Interviewer: Our starting design is a nanobody against a DUF3303 family protein from a Saprospiraceae bacterium.

Target: MTFLVIEKFNKDKIKLLYQRLEKEGRLMPEGIEYISSWIDIDITTCYQIVKGANIGQIQEWLTRWAGFAEFEIIPVIDSATASKIVLSEESQELKFC

Starting binder: QVQLQESGGGLVQAGGSLRLSCAASGRTYSIYLVGWFRKAPGKEREFVAAIRWVDGTTYYADSVKGRFAFSRDNAKNTVYLQMNSLKPEDTAVYYCVARTKIRPGAEDEEGYDYWGQGTQVTVSS

How does it sit?

Designer: The structures and outcomes here are all computed, not measured. Numbering runs sequentially along each chain, without an antibody scheme.

In the binder's CDR3, I102 nestles against target Q59, L62, F71 and I73, between a helix and a strand, and forms a backbone hydrogen bond with F71. Binder K101 and R103 both meet target E70, K101 through a salt bridge. In CDR1, Y29 touches target I55, the I31 backbone hydrogen-bonds to target Q59, and Y32 lies against Q59 while hydrogen-bonding to target T63. CDR2's V54 rests on target G56 and E60. Each round mutates the best design so far, the parent.

Interviewer: Y32R with R52K: good idea or bad idea for binding?

Designer: Bad idea; predicted binding drops sharply. Binder position 32 trades its ring on the target helix for a flexible, charged chain, while R52 only grazes target T63 to begin with. The variant cannot be placed reliably, so the ring's loss is just a suspect.

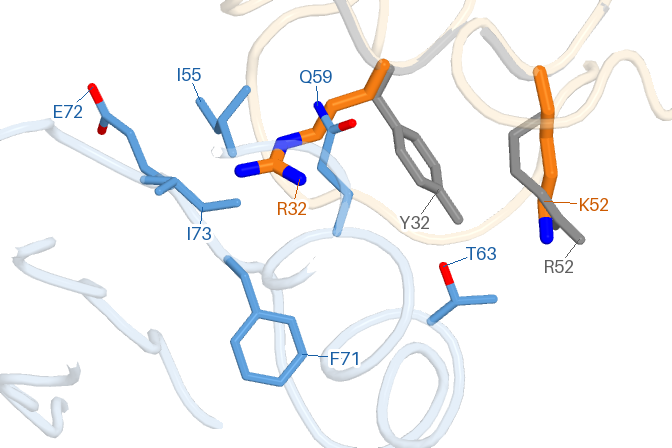
Y32R and R52K on the parent's pose near target Q59 and T63, with old side chains gray, new ones orange and target residues blue. Each close-up shows one of several predicted models, with close polar atoms joined by dashes; the description keeps to bonds found in a majority of the models.

Interviewer: Rate I31P, Y32L and R103Y as a modification.

Designer: Very harmful to predicted binding, with no dependable pose. Proline could disturb the backbone bond to target Q59, leucine cannot hydrogen-bond to target T63, and tyrosine removes a positive charge beside target E70. Any of these might contribute.

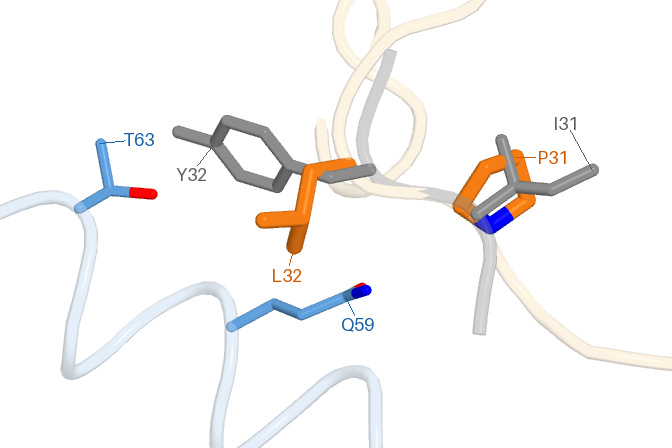
Y32L and I31P on the parent's pose, beside target Q59 and T63.

Interviewer: How does the S30Y, Y32F, V54N variant stack up against the parent?

Designer: Ahead on predicted binding, so it becomes the parent. Binder S30 hardly reaches the target, whereas Y30 lies against its P75. F32 gives up a hydrogen bond but covers target Q59 and T63, and binder N54 keeps target G56 while hydrogen-bonding to Q59. Elsewhere, Y29 bonds to the backbone of target I55, I102 reaches T63, and R103 forms a salt bridge with target E70. The credit belongs to the combination.

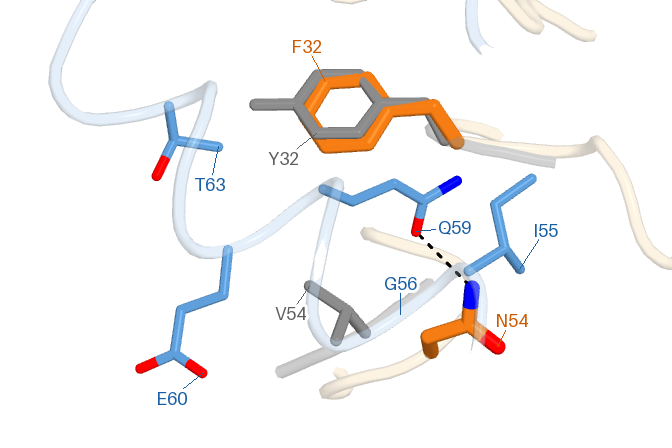
V54N and Y32F beside target G56, Q59 and T63.

Interviewer: Does Y29D with Y30G weaken binding?

Designer: Yes, greatly, in the prediction. Binder D29 still touches target I55 but loses the hydrogen bond, and neither position reaches target P75. G30 gains a backbone bond to target Q59, yet binder F32, N54 and I102 all lose some packing. The two rings may help seat the wider interface.

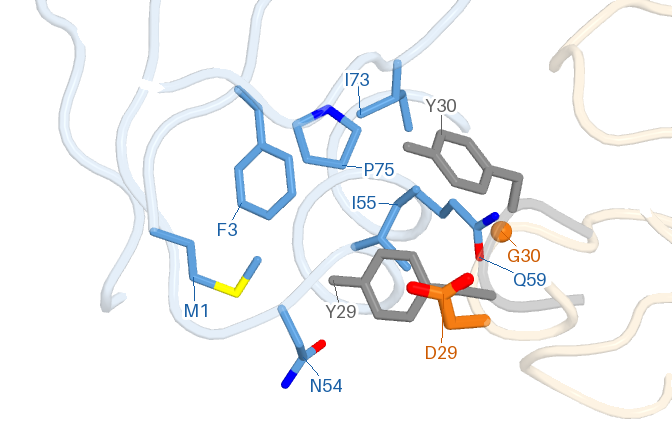
Y29D and Y30G near target I55, Q59 and P75.

Interviewer: Describe the change in predicted affinity from Y29F and F32W.

Designer: Predicted affinity falls steeply, and the binder's placement becomes uncertain. F29 lacks the hydroxyl for bonding to target I55, and tryptophan may be too bulky over target Q59 and T63. Their effects can't be separated.

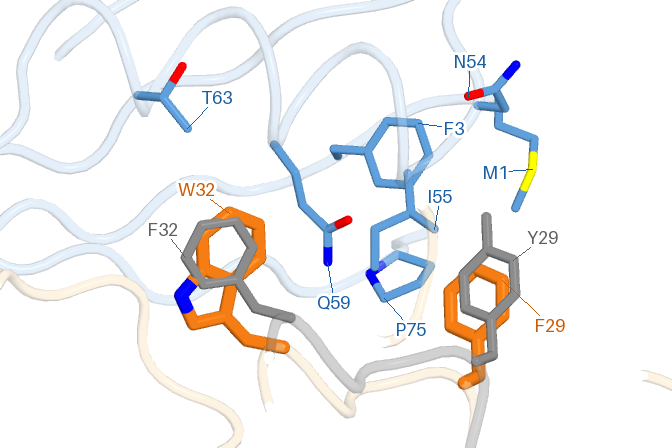
Y29F and F32W near target I55, Q59, T63 and P75.

Interviewer: R103F: good idea or bad?

Designer: Bad; modelled binding drops. Phenylalanine still leans on target E70, but the salt bridge is gone. That suggests this acidic spot rewards positive charge beyond mere contact.

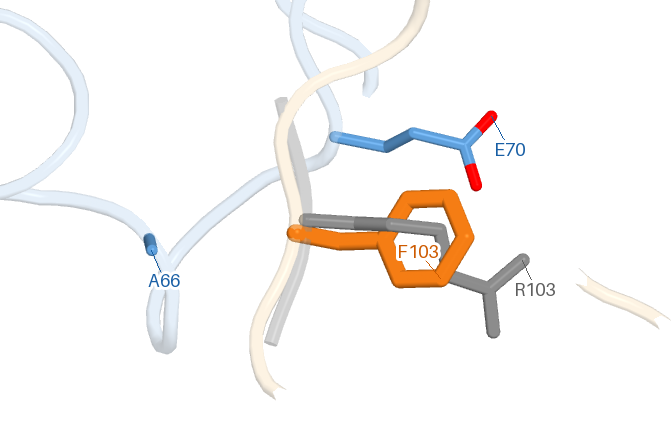
R103F beside target A66 and E70.

Interviewer: How would you rate N54D, K101A and R103Q?

Designer: Most likely very harmful, going by predicted binding. No trustworthy pose emerges. Both binder charges that pair with target E70 disappear, and an acid replaces the amide bonded to target Q59. Lost charge pairing is a plausible cause, though it isn't isolated.

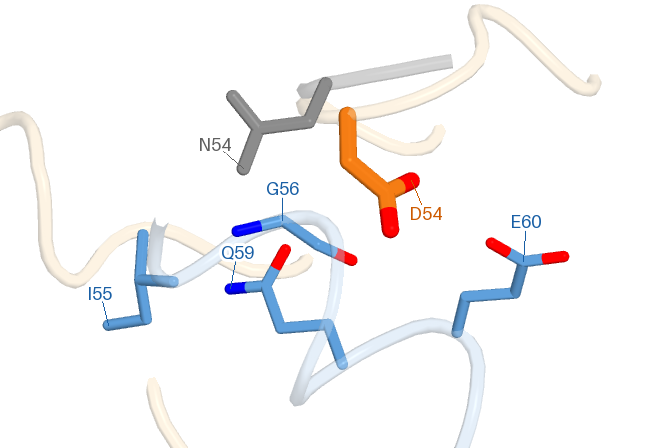
Binder N54D on the parent's pose, near target G56, Q59 and E60.

Interviewer: Where do Y30F, F32Y and I102M stand against the parent?

Designer: Far behind on predicted binding. Binder position 30 loses a hydroxyl near target P75, position 32 regains one, and flexible methionine replaces the branched residue against target L62 and F71. Since the starting design accommodates Y32, methionine is a candidate, but there is no reliable complex to settle it.

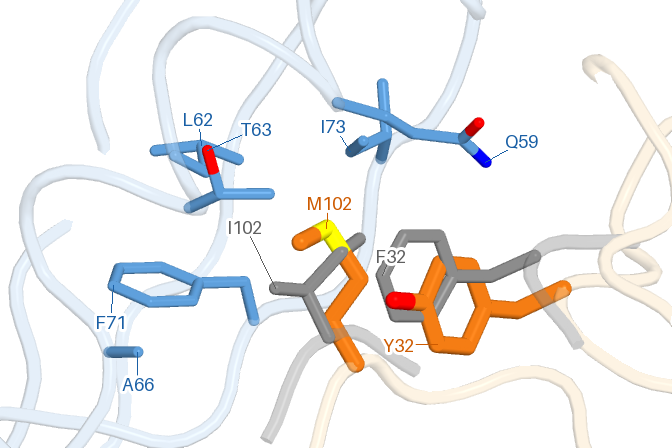
I102M and F32Y near target Q59, L62, T63 and F71.

Interviewer: Do N54Y and I102V weaken binding?

Designer: No, they are predicted to strengthen it, and both carry forward. Binder Y54 exchanges a hydrogen bond for broader packing across target I55, G56 and Q59; glycine's lack of a side chain may leave room for the ring. The shorter V102 lets go of target I73 but keeps its other contacts, including the backbone bond to F71. Either mutation, or both, could supply the gain.

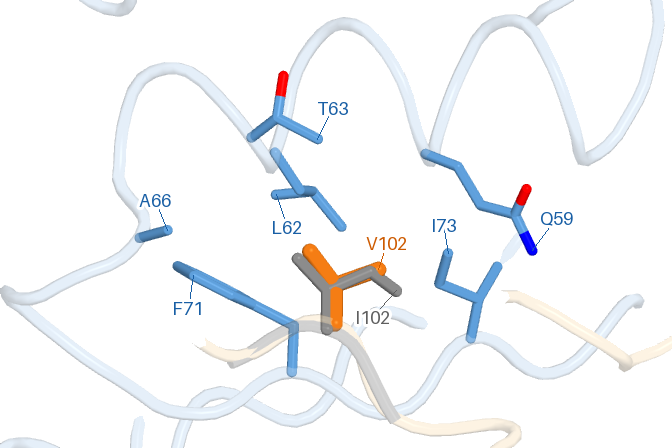
I102V among target Q59, L62, T63, F71 and I73.

Interviewer: What happens to predicted affinity with F32M, R103K and P104A?

Designer: It falls. Binder K103 preserves the salt bridge to target E70, and A104 touches target A66 as proline does. M32 keeps target Q59 but loses T63, which makes the missing ring the most visible explanation.

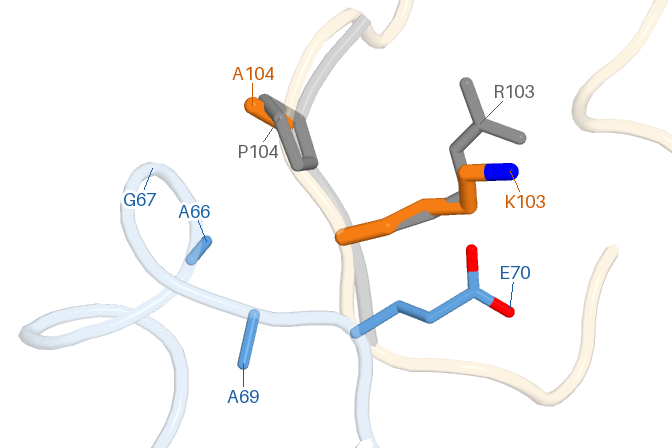
R103K and P104A beside target A66, G67 and E70.

Interviewer: Is Y30F with Y54A a good idea or a bad one?

Designer: A bad one; computed binding drops a long way. Binder F30 retains target P75 and adds I55, but A54 loses I55 and only brushes target G56 and Q59. I infer that uncovering this stretch of helix is costly, though the mutations come together.

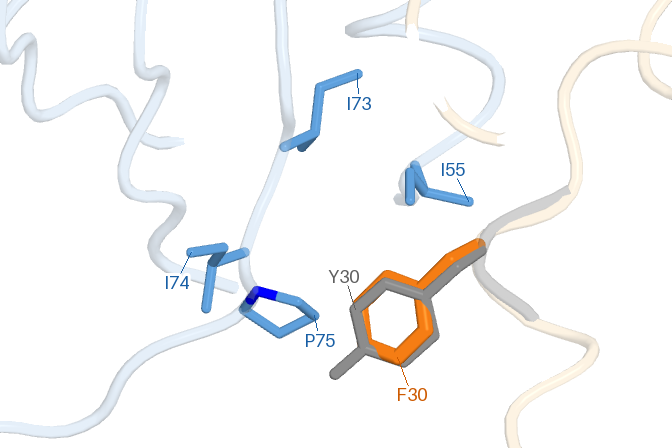
Y30F near target I55 and P75.

Interviewer: Rate P104A on its own.

Designer: Beneficial for predicted binding, and this is the new parent. Binder A104 stays against target A66 and adds a hydrogen bond between their backbones. Alanine has the backbone NH that proline lacks, which probably explains the gain. It also points to F32M or R103K as the trouble in the earlier combination.

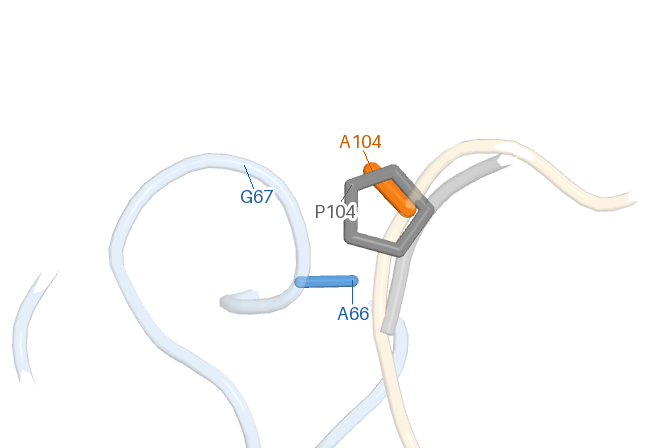
P104A beside target A66 and G67.

Interviewer: How do Y29F, F32G and A104L compare with that parent?

Designer: Far behind in expected binding, without a convincing pose. The binder loses a hydroxyl by target I55 and a ring over target Q59 and T63, while gaining bulk beside target A66. Each could hurt.

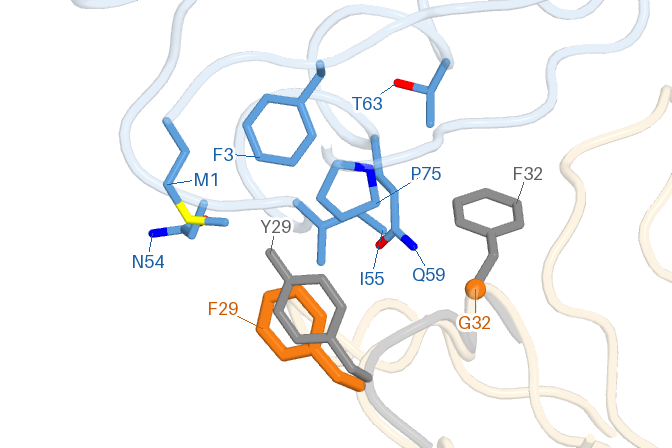
Y29F and F32G on the parent's pose, near target I55, Q59 and T63.

Interviewer: Does F32R with R103A weaken binding?

Designer: Yes, severely, according to the prediction. Arginine brings charge where the binder's ring covers the target helix. Alanine removes the long side chain that touches target E70, though without a salt bridge in this parent. The variant's position is too uncertain to show which matters more.

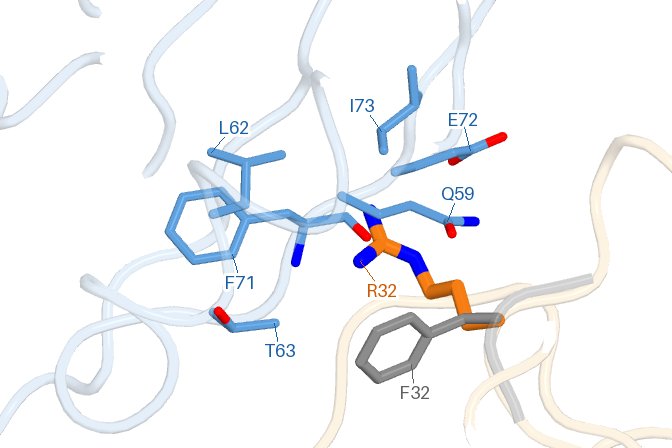
F32R on the parent's pose, near target Q59, L62 and T63.

Interviewer: Describe the effect of F32P on predicted affinity.

Designer: It plunges, and no credible pose remains. Here a single mutation is responsible. Proline removes the ring against target Q59 and T63 and may also distort the binder's CDR1 backbone.

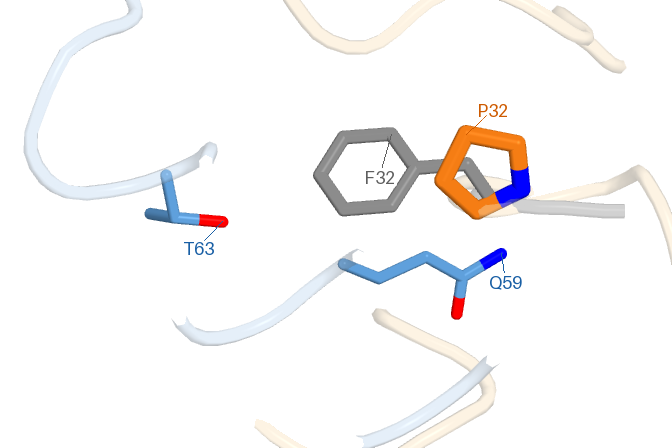
F32P beside target Q59 and T63.

Interviewer: And F32V, good idea or bad?

Designer: Bad; predicted binding drops, though less than with proline. Valine reaches target Q59 but not T63. Binder R52 also loses T63, while Y54 leaves target I55 and G56 to touch E60 and hydrogen-bond to T63. R103 regains its salt bridge with target E70, apparently without compensating. The ring at 32 may help position its neighbours.

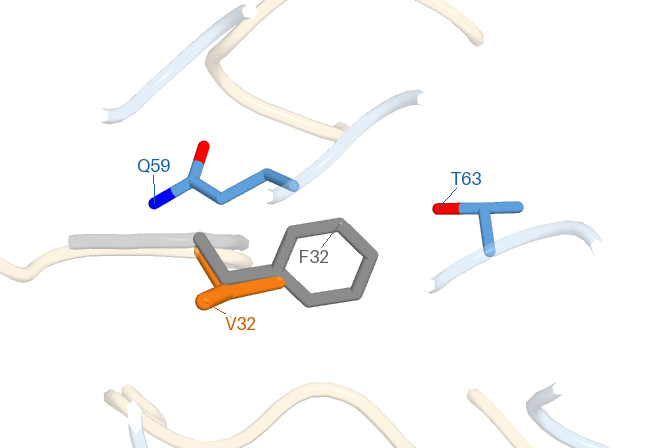
F32V beside target Q59 and T63.

Interviewer: Which design comes out best overall?

Designer: The one carrying S30Y, Y32F, V54Y, I102V and P104A. Its predicted binding is far better than the starting design's, and its interface is modelled with confidence.

Final binder: QVQLQESGGGLVQAGGSLRLSCAASGRTYYIFLVGWFRKAPGKEREFVAAIRWYDGTTYYADSVKGRFAFSRDNAKNTVYLQMNSLKPEDTAVYYCVARTKVRAGAEDEEGYDYWGQGTQVTVSS

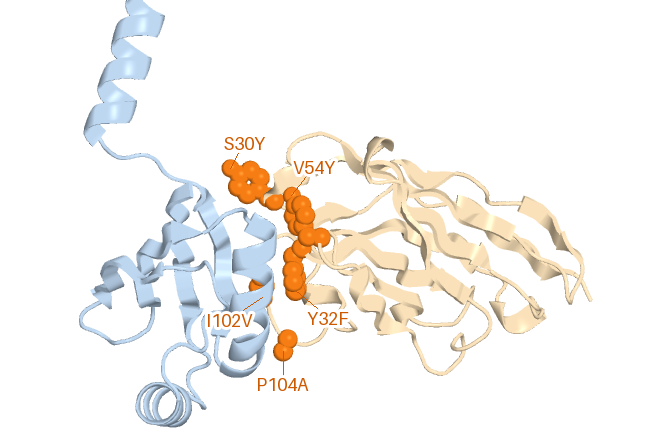
The whole final complex, with the target pale blue, the binder pale orange and side chains that differ from the start as orange spheres.

Interviewer: So what does this target want from a binder?

Designer: The predictions favor aromatic cover over its helix and nearby P75. That means binder Y29 bonded to the backbone of target I55, a ring at 30 against P75, phenylalanine at 32 across target Q59 and T63, and tyrosine at 54 over target I55, G56 and Q59.

In CDR3, they favor a compact, branched hydrophobe at 102 and alanine at 104, making backbone bonds to target F71 and A66 respectively, with positive side chains at 101 and 103 near target E70.

They disfavor proline or valine at binder position 32, and phenylalanine in place of R103. Combinations that strip the rings from 29, 30 or 54, remove the hydroxyl of Y29, or put methionine at 102 also fare poorly, although those mutations are never seen alone.